# Editing a minibinder against 5-carboxymethyl-2-hydroxymuconate Delta-isomerase

The target is 5-carboxymethyl-2-hydroxymuconate Delta-isomerase from Flavobacterium.

Target sequence: MPNFIIDCSENVTRLKTTAEIMQEVFDAALSTNLFTLPEIKVRINAFSDYNNGNTQEDFIHVFGYIMEGRNAEQKGNLSKVIVTKLKDLLPQVPSISMNIQDFEKESYFNSKSI

Starting binder sequence: GALPFTDEEISRFVAAAMRELFAEAERQGKLKFKDEDDREEAYLEYFDQVRKAWFKWYKENKGEDLSEKERAKALRMAALHFYQLFKEYFGQ

A model of the two together, with the target as the first chain:
């Protein structure tokens, strides 16, 4: 169901723990009331090697994968809430962004995880 | 964390609020779901009402708002309790 994959520069994890960052994204997603709590999944990757416009400046990007069926307003609110919460948590990170892609219902399968 | 209320307090509120909400919904024939999507949409609608009722009740009865961090934790606690009760109500 909703999967939020957080890519960030390794230095970000020295500013806040991975647990704190993941919890912030989880809570932000939960607050939108688009998802039931048990279906929200969050994980984080920290990169020591990256190039941002030919710099090593800190970044966070969230890939949001959700089941199809939400409209543009709902998806726009989801990304805005998550990015806003991350900016509040980590105001010193200059690049914080998120995208949302739909899963197609006909090709999605889940073995149930409650 | 340190919260100004216990897990028992929010659990009892969620149960009571859900009981009242579902009694009305049952009278209106709104607790029969045609598929899993319909059930999930109802879940989210009813949980939205329960969580709003909790925060309103808390403010009115404690005379202050919860901090942003406290609200996030309260929401997780309410969501877990509501999920368990919803499952039990529909015989899962």
């Amino acid at each position: 169901m909703p999967n939020f994959i957080i890519d960030c520069s390794e230095n970000v994890t020295r500013l806040k723990t991975t647990a704190e960052i993941m919890q912030e994204v989880f809570d932000a997603a939960l607050s939108t009331n688009l998802f039931t709590l048990p279906e929200i999944k969050v994980r984080i990757n920290a990169f020591s090697d990256y190039n941002n416009g030919n710099t090593q400046e800190d970044f966070i990007h969230v890939f949001g994968y959700i089941m199809e069926g939400r409209n543009a307003e709902q998806k726009g609110n989801l990304s805005k809430v998550i990015v806003t919460k991350l900016k509040d948590l980590l105001p010193q990170v200059p690049s914080i962004s998120m995208n949302i892609q739909d899963f197609e219902k006909e090709s999605y399968f889940n073995s149930k995880s409650i | 964390g340190a919260l100004p209320f216990t897990d028992e307090e929010i659990s009892r509120f969620v149960a009571a609020a859900m009981r009242e909400l579902f009694a009305e919904a049952e009278r209106q024939g709104k607790l029969k779901f045609k598929d899993e999507d319909d059930r999930e949409e109802a879940y989210l609608e009813y949980f939205d009402q329960v969580r709003k009722a909790w925060f309103k009740w808390y403010k009115e009865n404690k005379g202050e708002d919860l901090s942003e961090k406290e609200r996030a934790k309260a929401l997780r606690m309410a969501a877990l309790h509501f999920y368990q009760l919803f499952k039990e109500y529909f015989g899962q």

All structures and outcomes described here are computed predictions, plausible but untested by experiment.

## 1. Y43D+A72F

The starting binder is the current lead. Its Y43, on helix 2, rests against target T36, and its A72, on helix 3, against target D27. The mutant is a far poorer predicted binder, with no reliable placement on the target. Losing an aromatic ring could cost packing, while adding one in place of alanine could cause crowding.

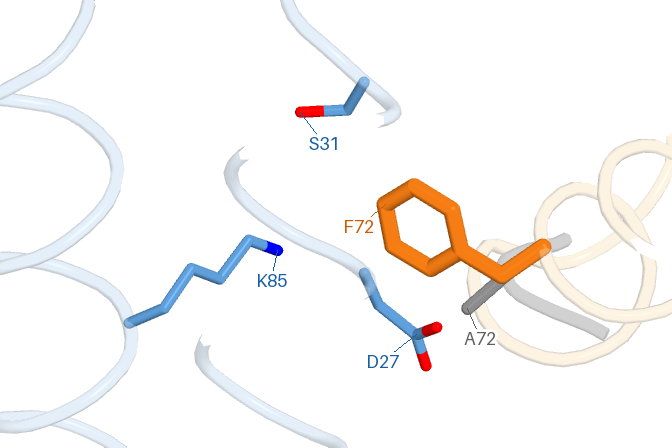
A72F is shown with the old side chain in gray, the new one in orange, and target D27, S31 and K85 in blue. These views use one predicted model apiece and draw its polar contacts as dashes; the text goes by what most predictions agree on, which may be fewer bonds.

## 2. E68F+L75Y

On binder helix 3, E68 forms a salt bridge with target K85 near the like-charged D88, and L75 touches target L30 and S31. The pair is predicted to be very harmful. The binder's position becomes uncertain, perhaps because a charge pair disappears and two bulky rings need room.

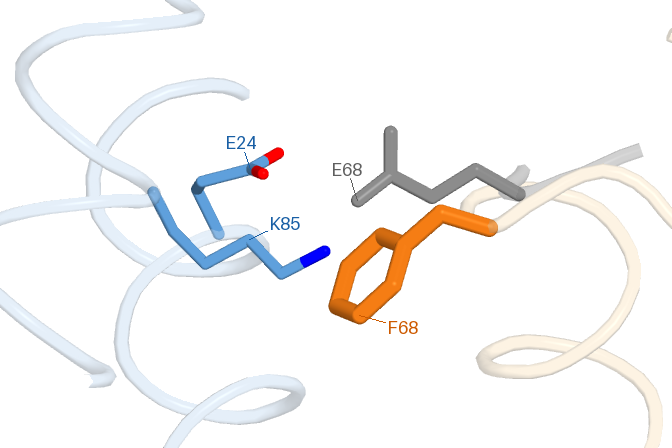
E68F is shown near target E24 and K85, with the mutant overlaid on the earlier design's pose.

## 3. L44Y+L75V

Binder L44, on helix 2, lies against the target loop at L34, F35 and T36, and its backbone hydrogen-bonds to target N33. Binder L75 meets target L30 and S31. This mutant comes out far behind in the prediction. No dependable complex emerges: tyrosine may be too large for the loop, or valine too short for its site.

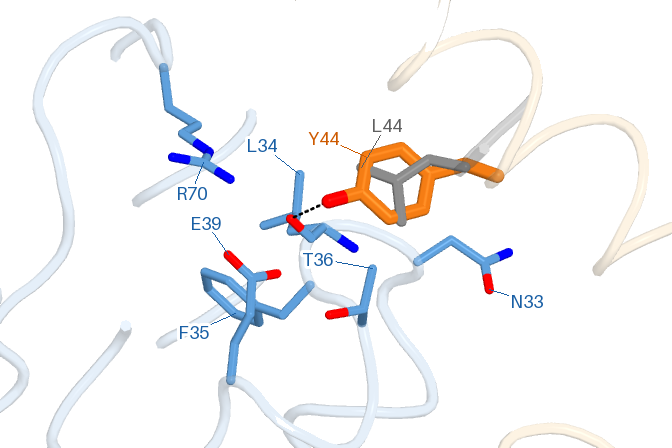
L44Y is shown with target N33, L34, F35, T36, E39 and R70.

## 4. R76Y+Y83F

On binder helix 3, R76 touches target Q23 and forms a salt bridge with D27, while Y83 leans on target P38. The edits are predicted to impair binding severely, leaving no clear docking position. Losing the arginine's charge seems a likelier cause than losing a hydroxyl, though the two are not separated.

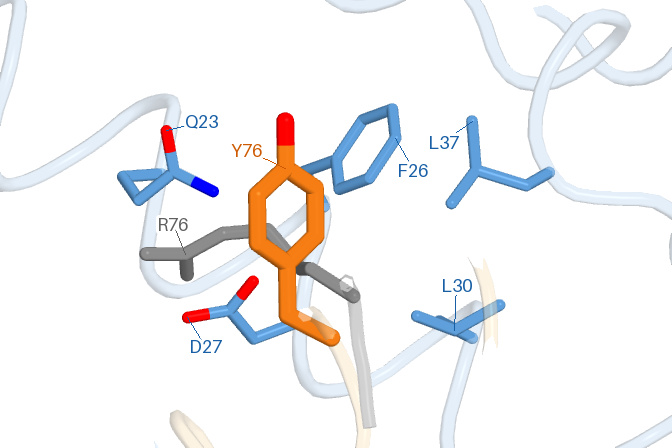
R76Y is shown with target Q23, F26, D27, L30 and L37.

## 5. D37E+A79V

Binder D37, on helix 2, pairs with target K105, and binder A79, on helix 3, sits against target L30 and L37. Predicted binding is much poorer. Both the salt bridge and the hydrophobic contacts persist, so the contacts do not explain the drop. Branched valine may simply fit this helical site less well.

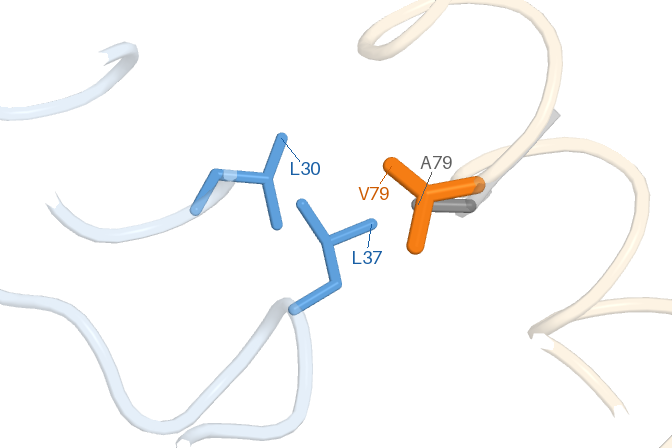
A79V is shown beside target L30 and L37.

## 6. Y46L+K73L

Neither Y46, on binder helix 2, nor K73, on helix 3, makes consistent contact with the target. The pair is predicted to be helpful, and the mutant becomes the current lead. The leucines also lack steady target contacts. Elsewhere, binder E40 gains contact with target T36, and binder A72 loses target D27. The benefit may come from packing within the binder, but the contacts leave this open.

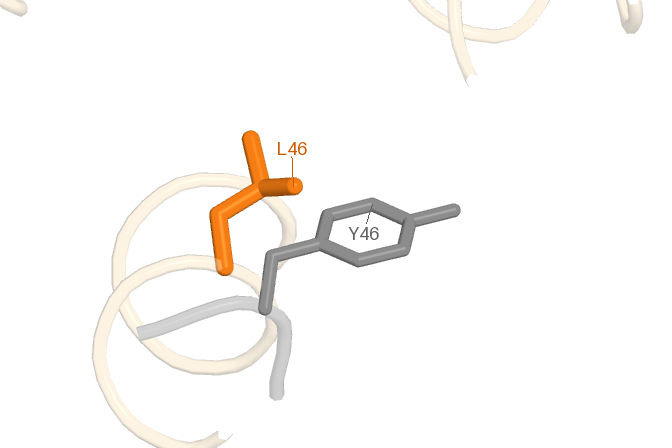
Y46L is shown with no target residue near enough to draw.

## 7. Y43T+L44F

In the current lead, Y43 touches target T36, and L44 spans the target loop from N33 to T36. Changing both is predicted to be very harmful. The model cannot place the mutant reliably. Phenylalanine may fit the loop badly despite being hydrophobic, and threonine may weaken the helix.

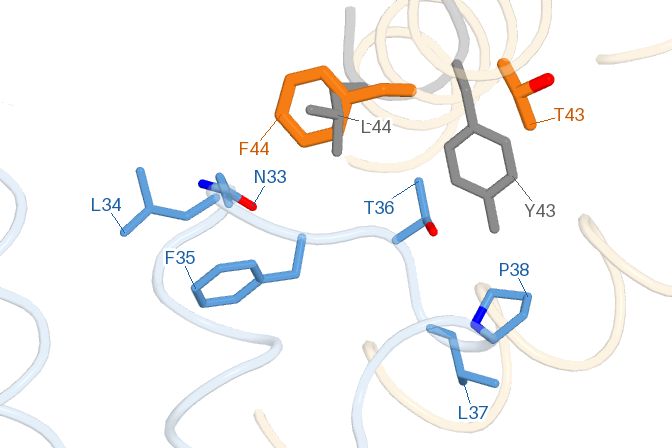
L44F and Y43T are shown along target N33 through P38.

## 8. L44K+L80M

Binder L44 covers target N33 through T36, and L80, on binder helix 3, contacts target L37. The mutant comes out behind in the prediction. K44 keeps the backbone hydrogen bond and adds a bond to the target L34 backbone, but its packing shrinks to target F35 and its charge approaches target R70. M80 only grazes target L37, and binder R51 loses target S31 and N33. Repulsion and lost packing probably outweigh the new bond.

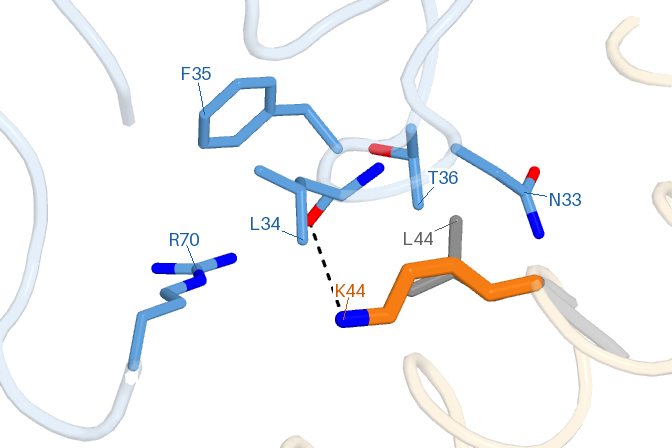
L44K is shown with target N33 through T36 and R70.

## 9. L75I+R76Y

Binder L75 and R76 face one target helix, the first at L30 and S31, the second at Q23 and D27. The result is a much poorer predicted binder, without a settled position. The missing salt bridge is again a suspect, although isoleucine's different branching could contribute.

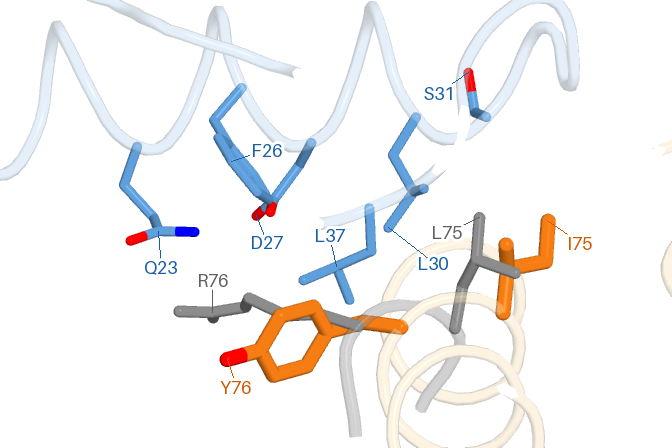
R76Y and L75I are shown with target Q23, F26, D27, L30, S31 and L37.

## 10. D37Y+L44Q

In the current lead, D37 only brushes target K105, while L44 nestles against target N33 through T36. These edits are predicted to impair binding greatly, and no trustworthy arrangement results. Since D37 makes so little contact, polar glutamine in place of leucine is the likelier cause.

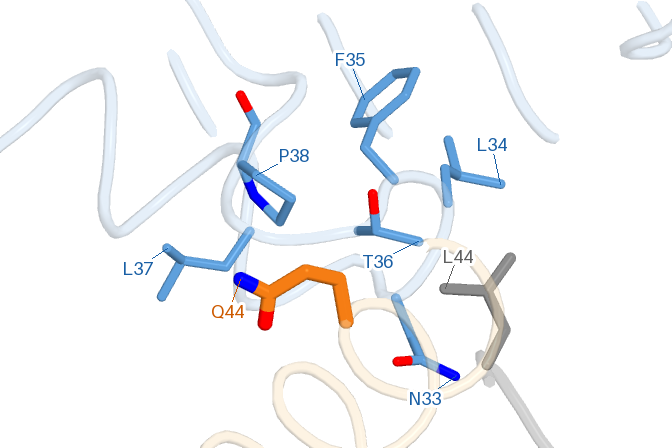
L44Q is shown near target N33 through P38, with the mutant superimposed on the earlier design's pose.

## 11. R51S+R76N

R51, on binder helix 2, hydrogen-bonds to the target S31 backbone and touches target N33. Binder R76 engages target Q23 and D27. In the prediction, this mutant falls far behind, and its docking is uncertain. Short, neutral side chains probably cannot reach the partners of either arginine.

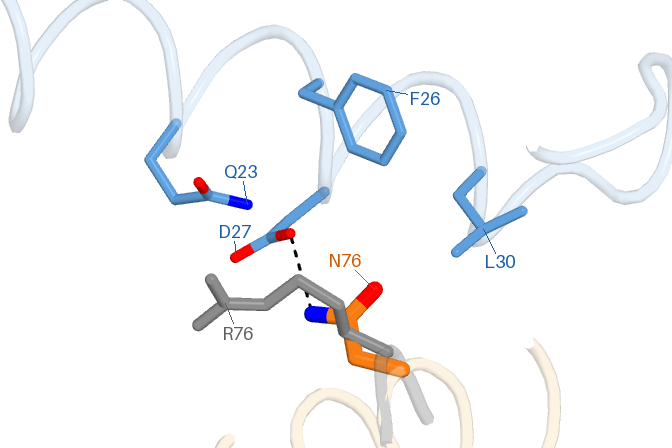
R76N is shown with target Q23, F26, D27 and L30.

## 12. R76Y+Y83F

The edits of mutant 4 recur, now alongside L46 and L73. Binder R76 still meets target Q23 and D27, and binder Y83 meets target P38. Once more the pair is predicted to be very harmful, with no convincing complex. The two leucines apparently cannot compensate for what it removes.

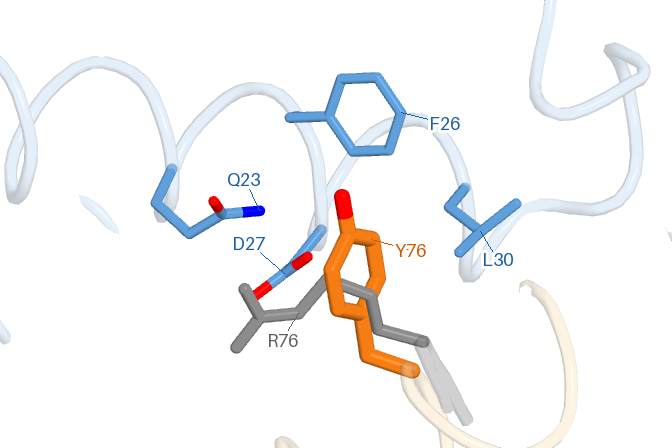
R76Y is shown near target Q23, F26, D27 and L30, with the mutant overlaid on the earlier design's pose.

## 13. Y43Q+R51S

Binder Y43 touches target T36, and binder R51 reaches target S31 and N33. The pair is predicted to be harmless but brings no clear gain, so the current lead stays. Q43 retains target T36, S51 has no consistent partner, and binder Y83 picks up target T36 and L37. Both old side chains appear replaceable here, which points to R76N as the main problem in mutant 11.

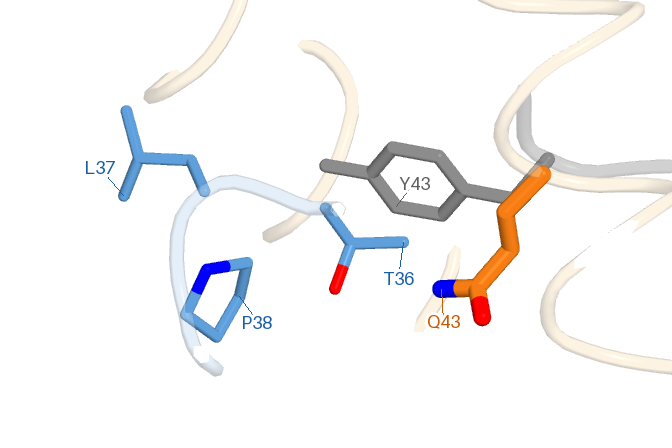
Y43Q is shown with target T36, L37 and P38.

## 14. E68N+R76N

Binder E68 and R76 form salt bridges with target K85 and D27, respectively. With asparagine at both positions, the mutant is a far poorer predicted binder. It finds no well-defined position, consistent with one or both charge pairs helping to align helix 3.

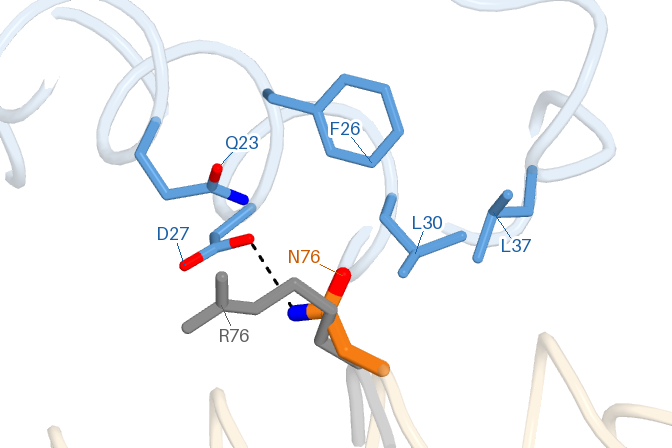
R76N is shown among target Q23, F26, D27, L30 and L37.

## 15. L44R+A79G

Binder L44 lies along target N33 through T36, and binder A79 touches target L30 and L37. The prediction puts this mutant far behind. R44 keeps only target F35, loses the backbone hydrogen bond and sits near positive target R70. G79 scarcely reaches target L37. Both sites lose packing, and repulsion or glycine's flexibility may add to the cost.

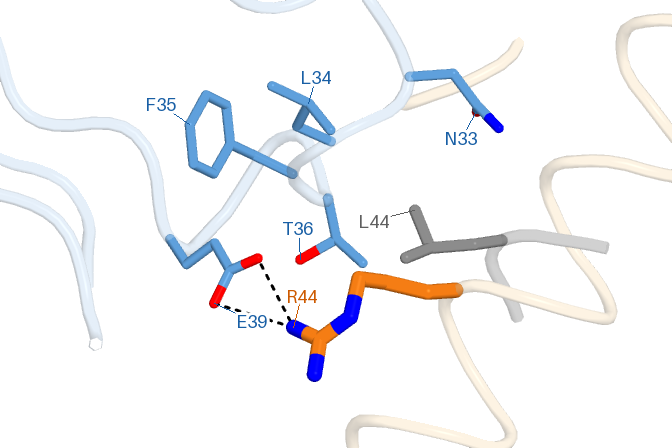
L44R is shown with target N33 through T36 and E39.

## 16. E40K+D48Q

On binder helix 2, E40 touches target T36 and sits near the like-charged target E39, while D48 makes marginal contact with target N33. The edits are predicted to improve binding, and both join the current lead. K40 forms a salt bridge with target E39, and Q48 settles against target N33. Turning repulsion into attraction plausibly helps despite the nearby target R70, as may glutamine's longer reach.

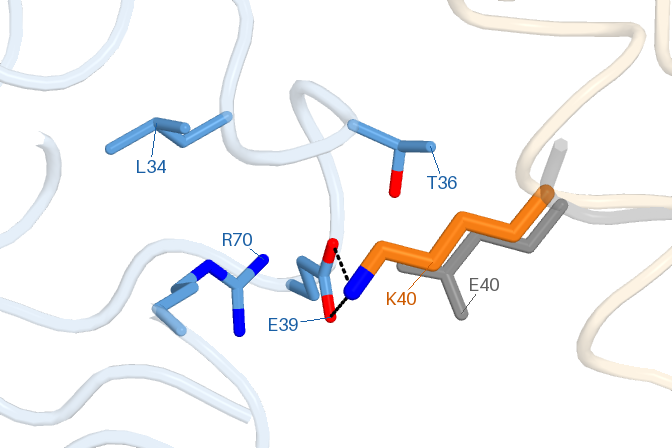
E40K is shown with target L34, T36, E39 and R70.

## 17. L44N+Y83R

Binder L44 contacts target N33 through T36, and binder Y83 rests on target P38. Predicted binding is severely impaired, and the model offers no dependable placement. Both edits put strongly polar groups where a leucine or an aromatic ring lay against the target, which probably costs packing.

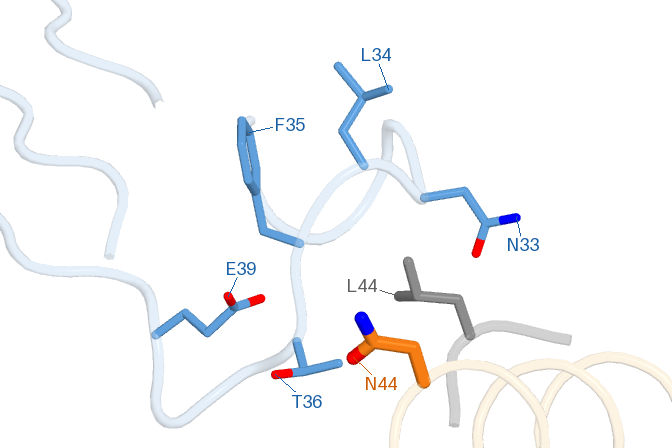
L44N is shown beside target N33 through T36 and E39.

## 18. L80V+Y89K

On binder helix 3, L80 touches target L37, while Y89 has no lasting target contact. This mutant comes out ahead in the prediction and becomes the current lead. V80 only skims target L37 and K89 has no steady partner, but binder Y83 now reaches L37. The smaller valine may make room for that ring, although an indirect effect of Y89K is also possible.

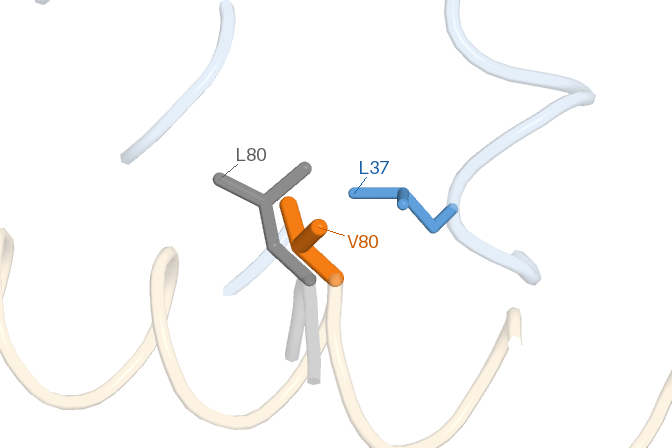
L80V is shown next to target L37.

## What the target wants from a binder

The best design carries E40K+Y46L+D48Q+K73L+L80V+Y89K. It is a far better predicted binder than the start, with a confidently modelled interface.

Final binder sequence: GALPFTDEEISRFVAAAMRELFAEAERQGKLKFKDEDDRKEAYLELFQQVRKAWFKWYKENKGEDLSEKERALALRMAAVHFYQLFKEKFGQ

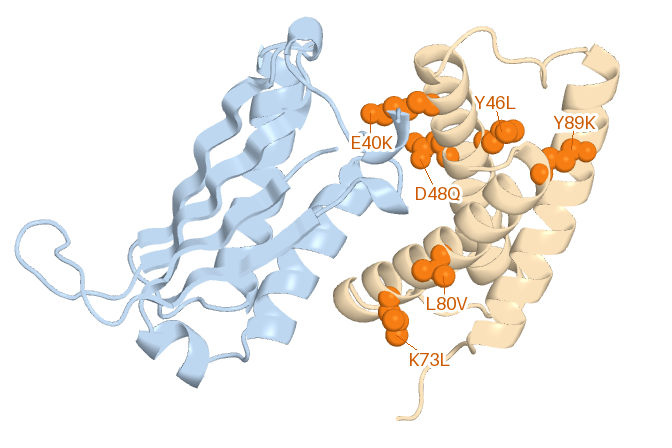
The final complex is shown with the target in pale blue, the binder in pale orange, and side chains that differ from the start as orange spheres.

On binder helix 2, the predictions favor leucine at 44 against the target's N33 to T36 loop, a positive residue at 40 opposite target E39, and glutamine at 48 beside target N33. Binder Y43 and R51 hydrogen-bond to the target backbone in the final design, yet an earlier lead tolerates Y43Q+R51S.

On binder helix 3, they favor arginine at 76 for target D27 and glutamate at 68 for target K85. The packing comes from leucine at 75 against target L30 and S31, small alanines at 72 and 79, and tyrosine at 83 over target L37 and P38. Valine suffices at 80. Binder L46, L73 and K89 also belong to favored mutants, so positions without steady target contacts deserve attention.

The predictions disfavor aromatic, polar or positive replacements for binder L44, neutral replacements for R76, and reshaping A72, L75 or A79. Because every mutant carries two edits, these preferences are inferences, best supported at positions 44 and 76, where the pattern holds across different partner edits.